# Designing a nanobody against a lactococcin 972 family bacteriocin

The target is a lactococcin 972 family bacteriocin from Micrococcales, possibly a single domain of it.

Target sequence: MRIKRNLITAGVAVSLLFGGSSAAFAATQYPAEGGTWQYGLDTWTPTASSSYQVGRCHGSTAKTSYGEVRSVNTAANSWSRASKAANYWGNSYYYRVC

The site consists largely of strands and is rich in aromatic residues. The binder is a 122-residue nanobody, numbered sequentially rather than by an antibody scheme.

Starting nanobody: QVQLVESGGGLVQAGGSLRLSCAASGSFSRILVAGWYRQAPGKQRELVAVIDSGGGTKYADSVEGRSTISSDNAKNTVYLQLSSLKPEDTAVYYCNAFLRDPYHPGRVDFYWGQGTQVTVSS

Here is the predicted structure of the unmutated complex.
């Protein structure tokens, strides 16, 4: 996903999705273990999510004030996905490899 | 724990300028992405601007050409310069940030500030 400047800077890029009067904040990182990690907050629902794809066993987690969703261990090259109802405060996002 | 604190709001006449600041403090290794949002009475919170750690920026159409987002990494502070202010810019302005955890390289935290009021009089 492109922003005004599509540069690789410490493995983070911002993706913005707009519909009506709301926005989703999503960031993309490229972890040292490889692959693509995407995470963010949809301010409309609101929902926090964490998704990861890499060529080895992996998973992802989203944690909010309402609780935590930890994905199952996911096979190489498939997307692991975790989503949890959120508010605006104190959300955490994780990836892991196995 | 991380705290984001906005400052620089206030009352300003139409046509004027303000510089808002968002200072991050607490347990993090760096700011990855930061943004400014605003919420006017009776409206939903809307994007104003975002900046990533490489200096890439994006602006909402309503403020493009009248706003500049920037960061000072040494001070862990993100700024929003607003100019040519209009009464419809009156809102509470919030910052947010994705912050890399200092201990878990695979963890990112997301926080909002408490907001700073901007009031633009005619």

All structures and binding outcomes here are computed predictions, with no measured affinities behind them. Each round mutates the baseline, the best design so far. Residues belong to the nanobody unless marked as the target's.

## CDR3 and the target's aromatic surface

Problem 1. What happens with Thr57 to Pro in CDR2 and Phe98 to His in CDR3?

Solution. The pair is predicted to impair binding severely, and no reliable pose emerges. Thr57 has no stable contact, whereas Phe98 rests against target Phe25, Tyr39, Gly40 and Tyr93. Polar histidine may suit that patch poorly, though proline could also distort CDR2.

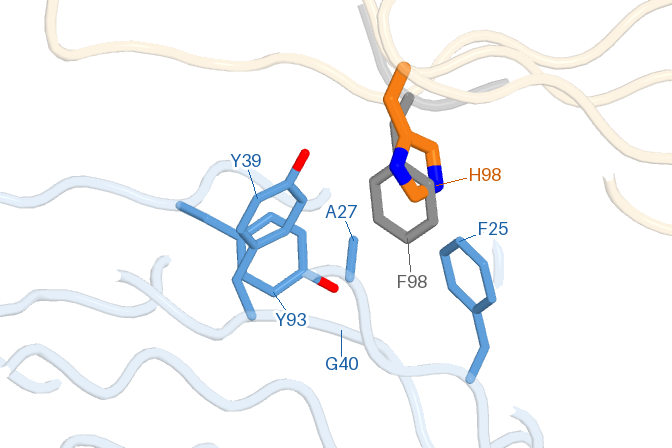
Phe98 to His near target Phe25, Tyr39 and Tyr93, with the old side chain gray, the new one orange and target residues blue. The close-ups each come from a single predicted structure, whose polar contacts are dashed; the text counts only contacts that most of the models share.

Problem 2. How do Phe98 to Leu and Gly106 to His fare?

Solution. They are predicted to be very damaging, again leaving the pose uncertain. In the baseline, Gly106 hydrogen-bonds backbone to backbone with target Tyr95. Leucine keeps position 98 hydrophobic but lacks a flat ring, which may matter among aromatic neighbours.

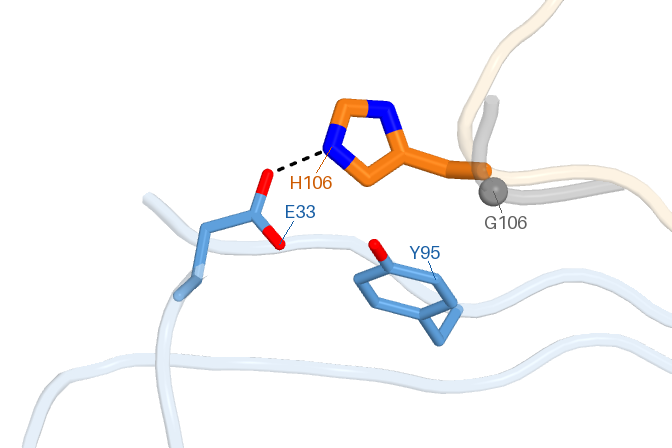
Gly106 to His near target Glu33 and Tyr95.

Problem 3. What follows from Tyr103 to Gln and Gly106 to Ser, both in CDR3?

Solution. This combination is predicted to improve binding and becomes the baseline. Ser106 keeps the backbone bond and adds packing against target Tyr95, while neither residue at 103 makes lasting contact. The pose shifts: Phe98 gains target Ala26 and Ala27, and Arg100 hydrogen-bonds to target Gln29, although some other contacts lapse.

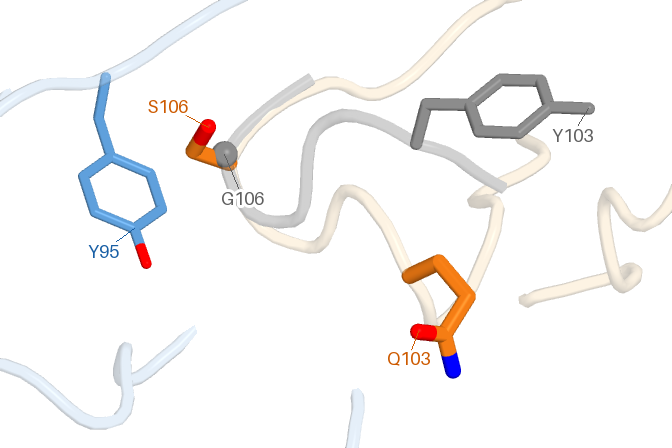
Gly106 to Ser and Tyr103 to Gln, with target Tyr95.

Problem 4. What about Phe98 to Gly with Tyr111 to Thr?

Solution. A large loss of binding is predicted. Gly98 gives up all of phenylalanine's packing, and Thr111 loses tyrosine's contact with target Gly90. Removing both rings probably leaves the interface underfilled.

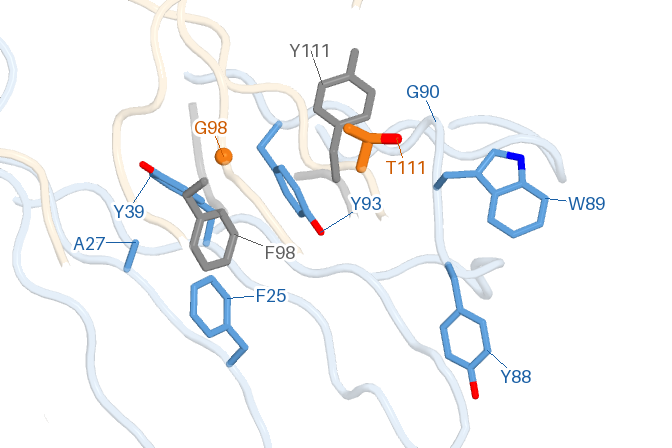
Phe98 to Gly and Tyr111 to Thr near target Phe25, Tyr39 and Gly90.

## The CDR3 strand and CDR2

Problem 5. What is the effect of Ser53 to Gly in CDR2 and Val108 to Ala in CDR3?

Solution. The mutations are predicted to be highly damaging, with no dependable pose. Ser53 has no consistent contact, but Val108 nestles against target Trp37 and Tyr39 and pairs its backbone with target Tyr93. Alanine offers less hydrophobic surface and favors strands less, a plausible cause.

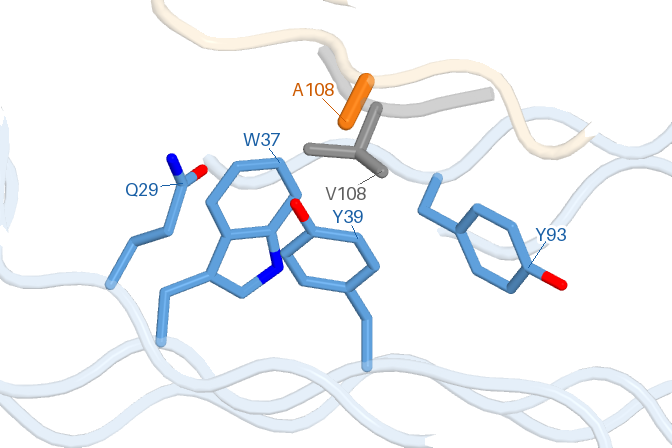
Val108 to Ala beside target Trp37, Tyr39 and Tyr93.

Problem 6. How does the baseline respond to Ser53 to Ala and Arg107 to Ala?

Solution. Binding is predicted to be greatly impaired. Position 53 remains out of steady contact, and Ala107 still touches target Tyr94, presumably over less area than arginine. As the pose moves, Phe98 loses target Ala27 and Phe110 loses its backbone bond to target Gly90.

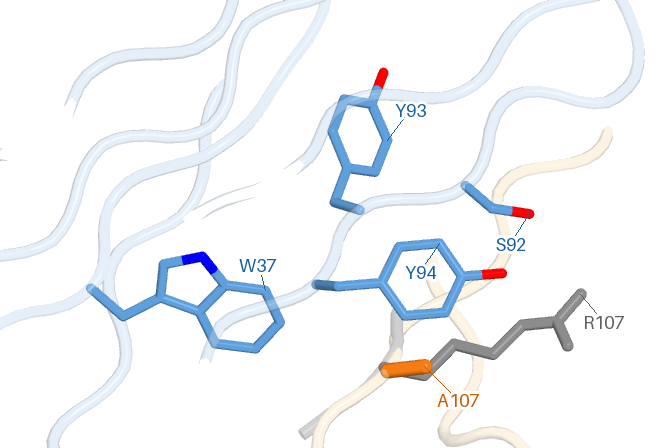
Arg107 to Ala near target Ser92 and Tyr94.

Problem 7. What comes of Ser53 to Leu and Phe98 to Tyr?

Solution. The pair is predicted to be damaging, though less so than the earlier losses. Leu53 finds no stable partner. Tyr98 retains much of the packing, hydrogen-bonds to the backbone of target Phe25 and gains target Tyr93, but loses target Ala26 and Gly40. Accommodating the hydroxyl may displace the ring.

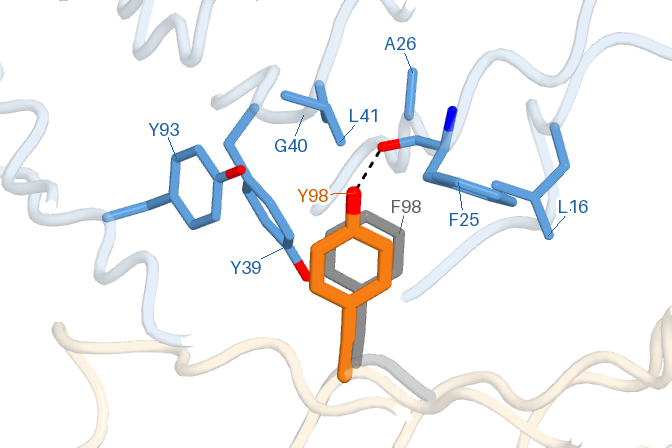
Phe98 to Tyr among target Phe25, Ala26, Tyr39, Gly40 and Tyr93.

Problem 8. What do Thr57 to Leu and Arg107 to Leu do?

Solution. They are predicted to impair binding sharply. Position 57 still lacks steady contact, and Leu107 lies against target Tyr94 as arginine does. The contacts do not explain the drop, although leucine cannot offer arginine's positive charge to an aromatic ring.

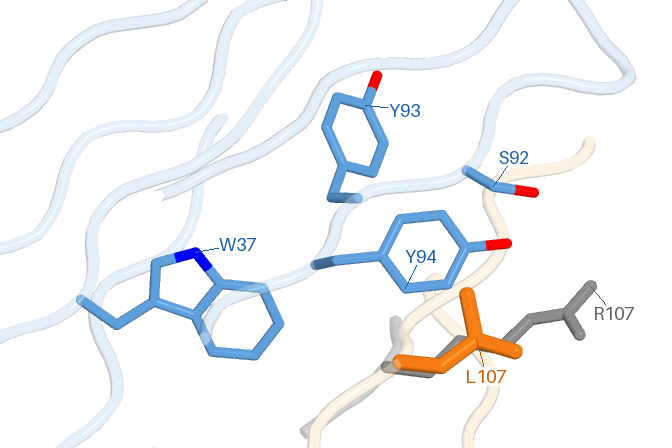
Arg107 to Leu near target Ser92 and Tyr94.

Problem 9. What results from Gly56 to Phe in CDR2 and Phe98 to Gln?

Solution. Severe damage is predicted, and the complex cannot be placed with confidence. Flexible, polar glutamine probably fits poorly around target Phe25 and Tyr39. Gly56 has no regular contact, but a bulky replacement could strain its turn.

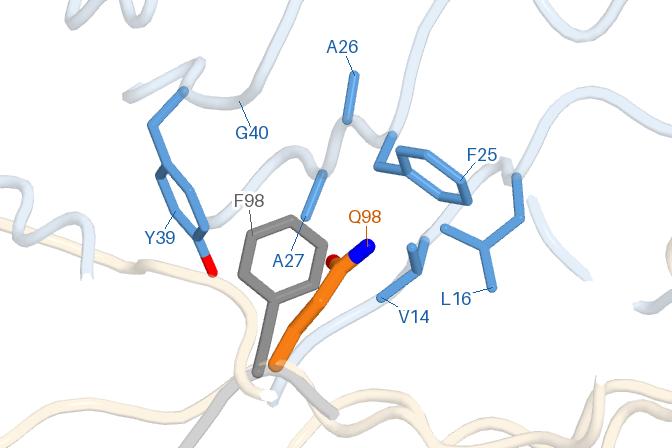
Phe98 to Gln, laid onto the baseline's pose, near target Phe25, Ala27 and Tyr39.

Problem 10. How do Val108 to Tyr and Phe110 to Gln perform?

Solution. These mutations are predicted to impair binding heavily and yield no trustworthy pose. In the baseline, Phe110 contacts target Phe25 and forms backbone bonds with target Gly90 and Asn91. Glutamine removes that hydrophobic ring, while Tyr108 may crowd target Trp37 and Tyr39.

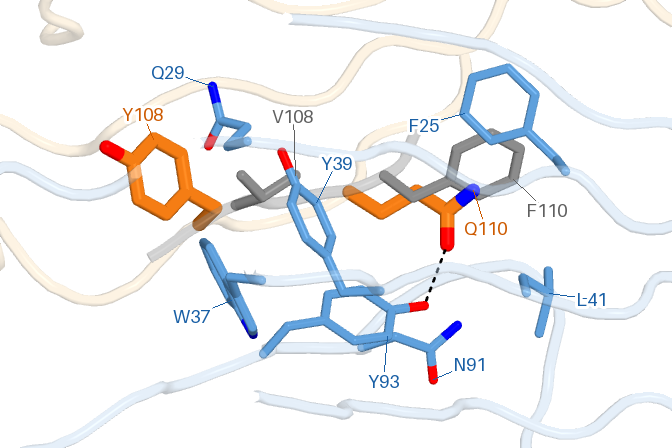
Val108 to Tyr and Phe110 to Gln near target Phe25, Trp37, Tyr39 and Asn91.

## The loops around the aromatic patch

Problem 11. What happens with Leu32 to Tyr in CDR1 and Asp109 to Thr in CDR3?

Solution. The pair is predicted to be strongly damaging. Leu32 only grazes the target, whereas Tyr32 packs against target Val12 and Gln29. Thr109 keeps the hydrogen bond to target Ser92 and adds target Gly90. These gains leave the decline unexplained, though aspartate's charge is gone and Trp112 leaves target Phe25.

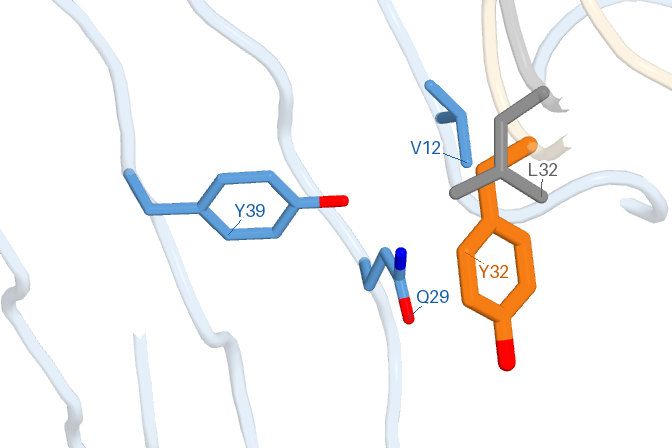
Leu32 to Tyr near target Val12, Gln29 and Tyr39.

Problem 12. What about Ser53 to Asp with Ser106 to His?

Solution. Together they are predicted to be advantageous, and both carry forward. His106 preserves serine's contacts with target Tyr95 and adds a hydrogen bond to target Glu33, a likely benefit of its longer reach. Asp53 just brushes target Val14. In the shifted pose, Val33 and Val50 meet target Phe25, while Arg100 loses its bond to target Gln29. In hindsight, Leu98 is the likelier culprit in round 2.

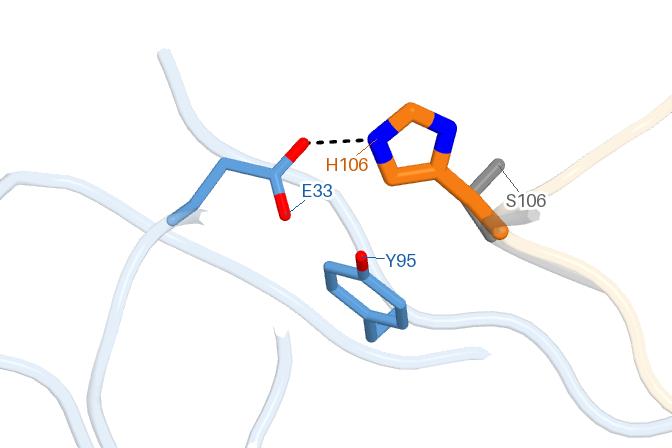
Ser106 to His beside target Glu33 and Tyr95.

Problem 13. What follows from Gly35 to Thr in CDR1 and Asp109 to Tyr?

Solution. The changes are predicted to be tolerated, with binding about level, so the baseline stays. Thr35 packs against target Phe25, which glycine only skims, but Val33 and Val50 lose that ring. Tyr109 trades the hydrogen bond to target Ser92 for packing. Gains and losses seem to cancel.

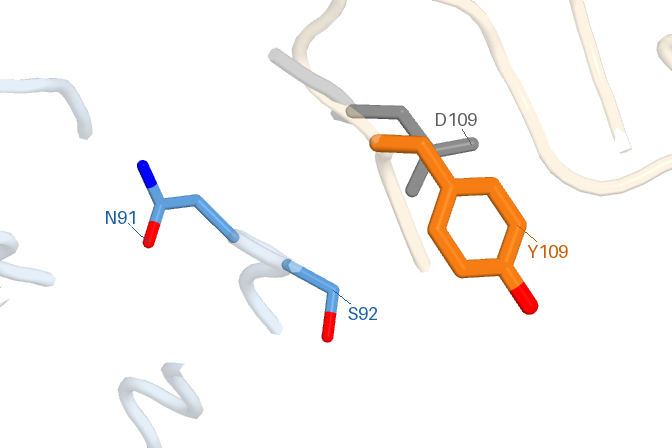
Asp109 to Tyr near target Asn91 and Ser92.

Problem 14. How do Arg107 to Ser and Asp109 to Thr fare?

Solution. A major impairment of binding is predicted. Ser107 still touches target Tyr94 but lacks the hydrogen bond arginine makes to target Ser92 in this baseline. Thr109 keeps its own bond to that serine and adds target Gly90. As with alanine and leucine, a shorter, uncharged residue at 107 may be inadequate.

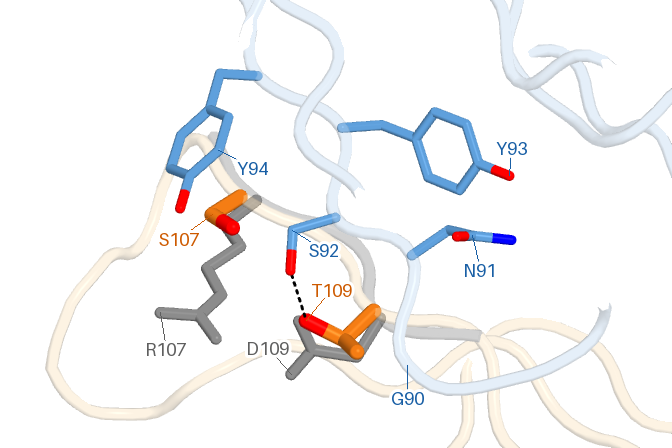
Arg107 to Ser and Asp109 to Thr near target Gly90, Ser92 and Tyr94.

Problem 15. What is the effect of Arg100 to Gln and His104 to Asp in CDR3?

Solution. The pair is predicted to improve binding and is adopted as the baseline. Arg100 lightly touches target Val12 and Gln29, and Gln100 only the latter. Asp104 grazes target Tyr94, where histidine has no steady contact. Elsewhere, Leu32 gains target Val12 and Trp112 gains target Thr43. Such small changes offer no clear explanation.

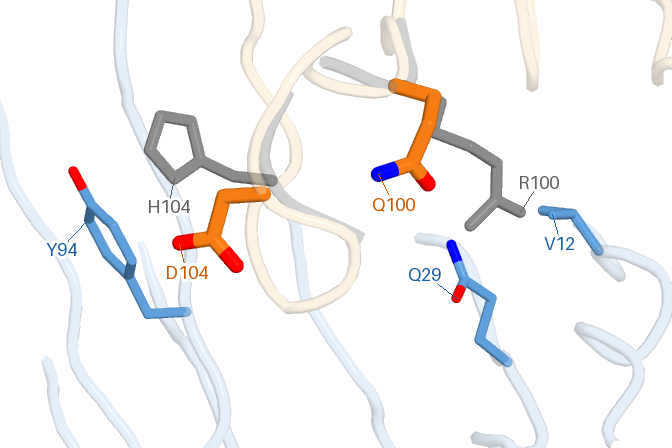
Arg100 to Gln and His104 to Asp near target Val12, Gln29 and Tyr94.

Problem 16. What comes of Phe98 to Ser and Phe110 to Trp?

Solution. They are predicted to be very damaging. Ser98 retains only a faint contact with target Tyr39. Trp110 takes over the patch Phe98 vacates but abandons target Leu41, and Val33, Val50 and Asn96 lose target Phe25. One large ring apparently cannot replace two.

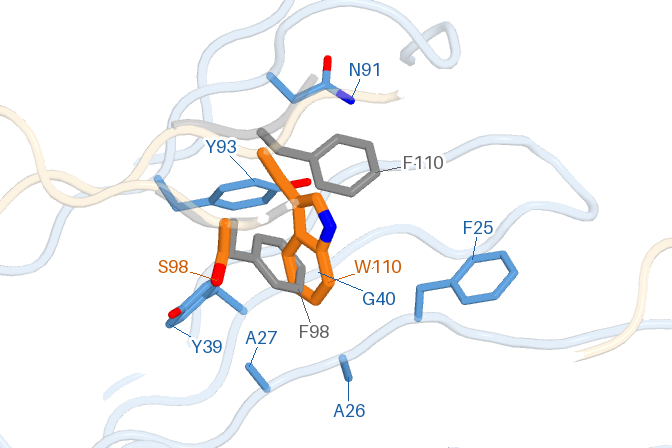
Phe110 to Trp and Phe98 to Ser near target Phe25, Tyr39, Asn91 and Tyr93.

## What this target wants

The best design, from round 15, carries Asp53, Gln100, Gln103, Asp104 and His106. It is predicted to bind far better than the start, with a confidently modelled interface.

Final nanobody: QVQLVESGGGLVQAGGSLRLSCAASGSFSRILVAGWYRQAPGKQRELVAVIDDGGGTKYADSVEGRSTISSDNAKNTVYLQLSSLKPEDTAVYYCNAFLQDPQDPHRVDFYWGQGTQVTVSS

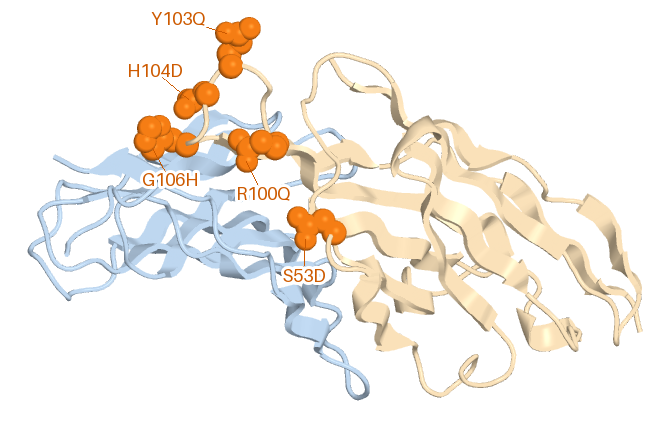
The whole final complex, with the target pale blue, the binder pale orange and side chains that differ from the start as orange spheres.

Because mutations come in pairs, individual preferences are inferences. The predictions favor phenylalanine at 98 and 110 against target Phe25 and its neighbours, with Val33, Tyr37 and Val50 also surrounding that ring. They favor a CDR3 strand paired with target Asn91, Tyr93 and Tyr95, presenting histidine at 106 toward target Glu33, long, charged arginine at 107 along target Tyr94, and compact valine at 108 against target Trp37 and Tyr39.

Peripheral positions 53, 100, 103 and 104 accept polar or acidic residues. Position 109 accommodates aspartate or, alongside Thr35, tyrosine, while both designs with threonine at 109 fare badly. Above all, the predictions argue against replacing Phe98 or Arg107, resizing Val108, or trading the ring at 110 for a polar side chain.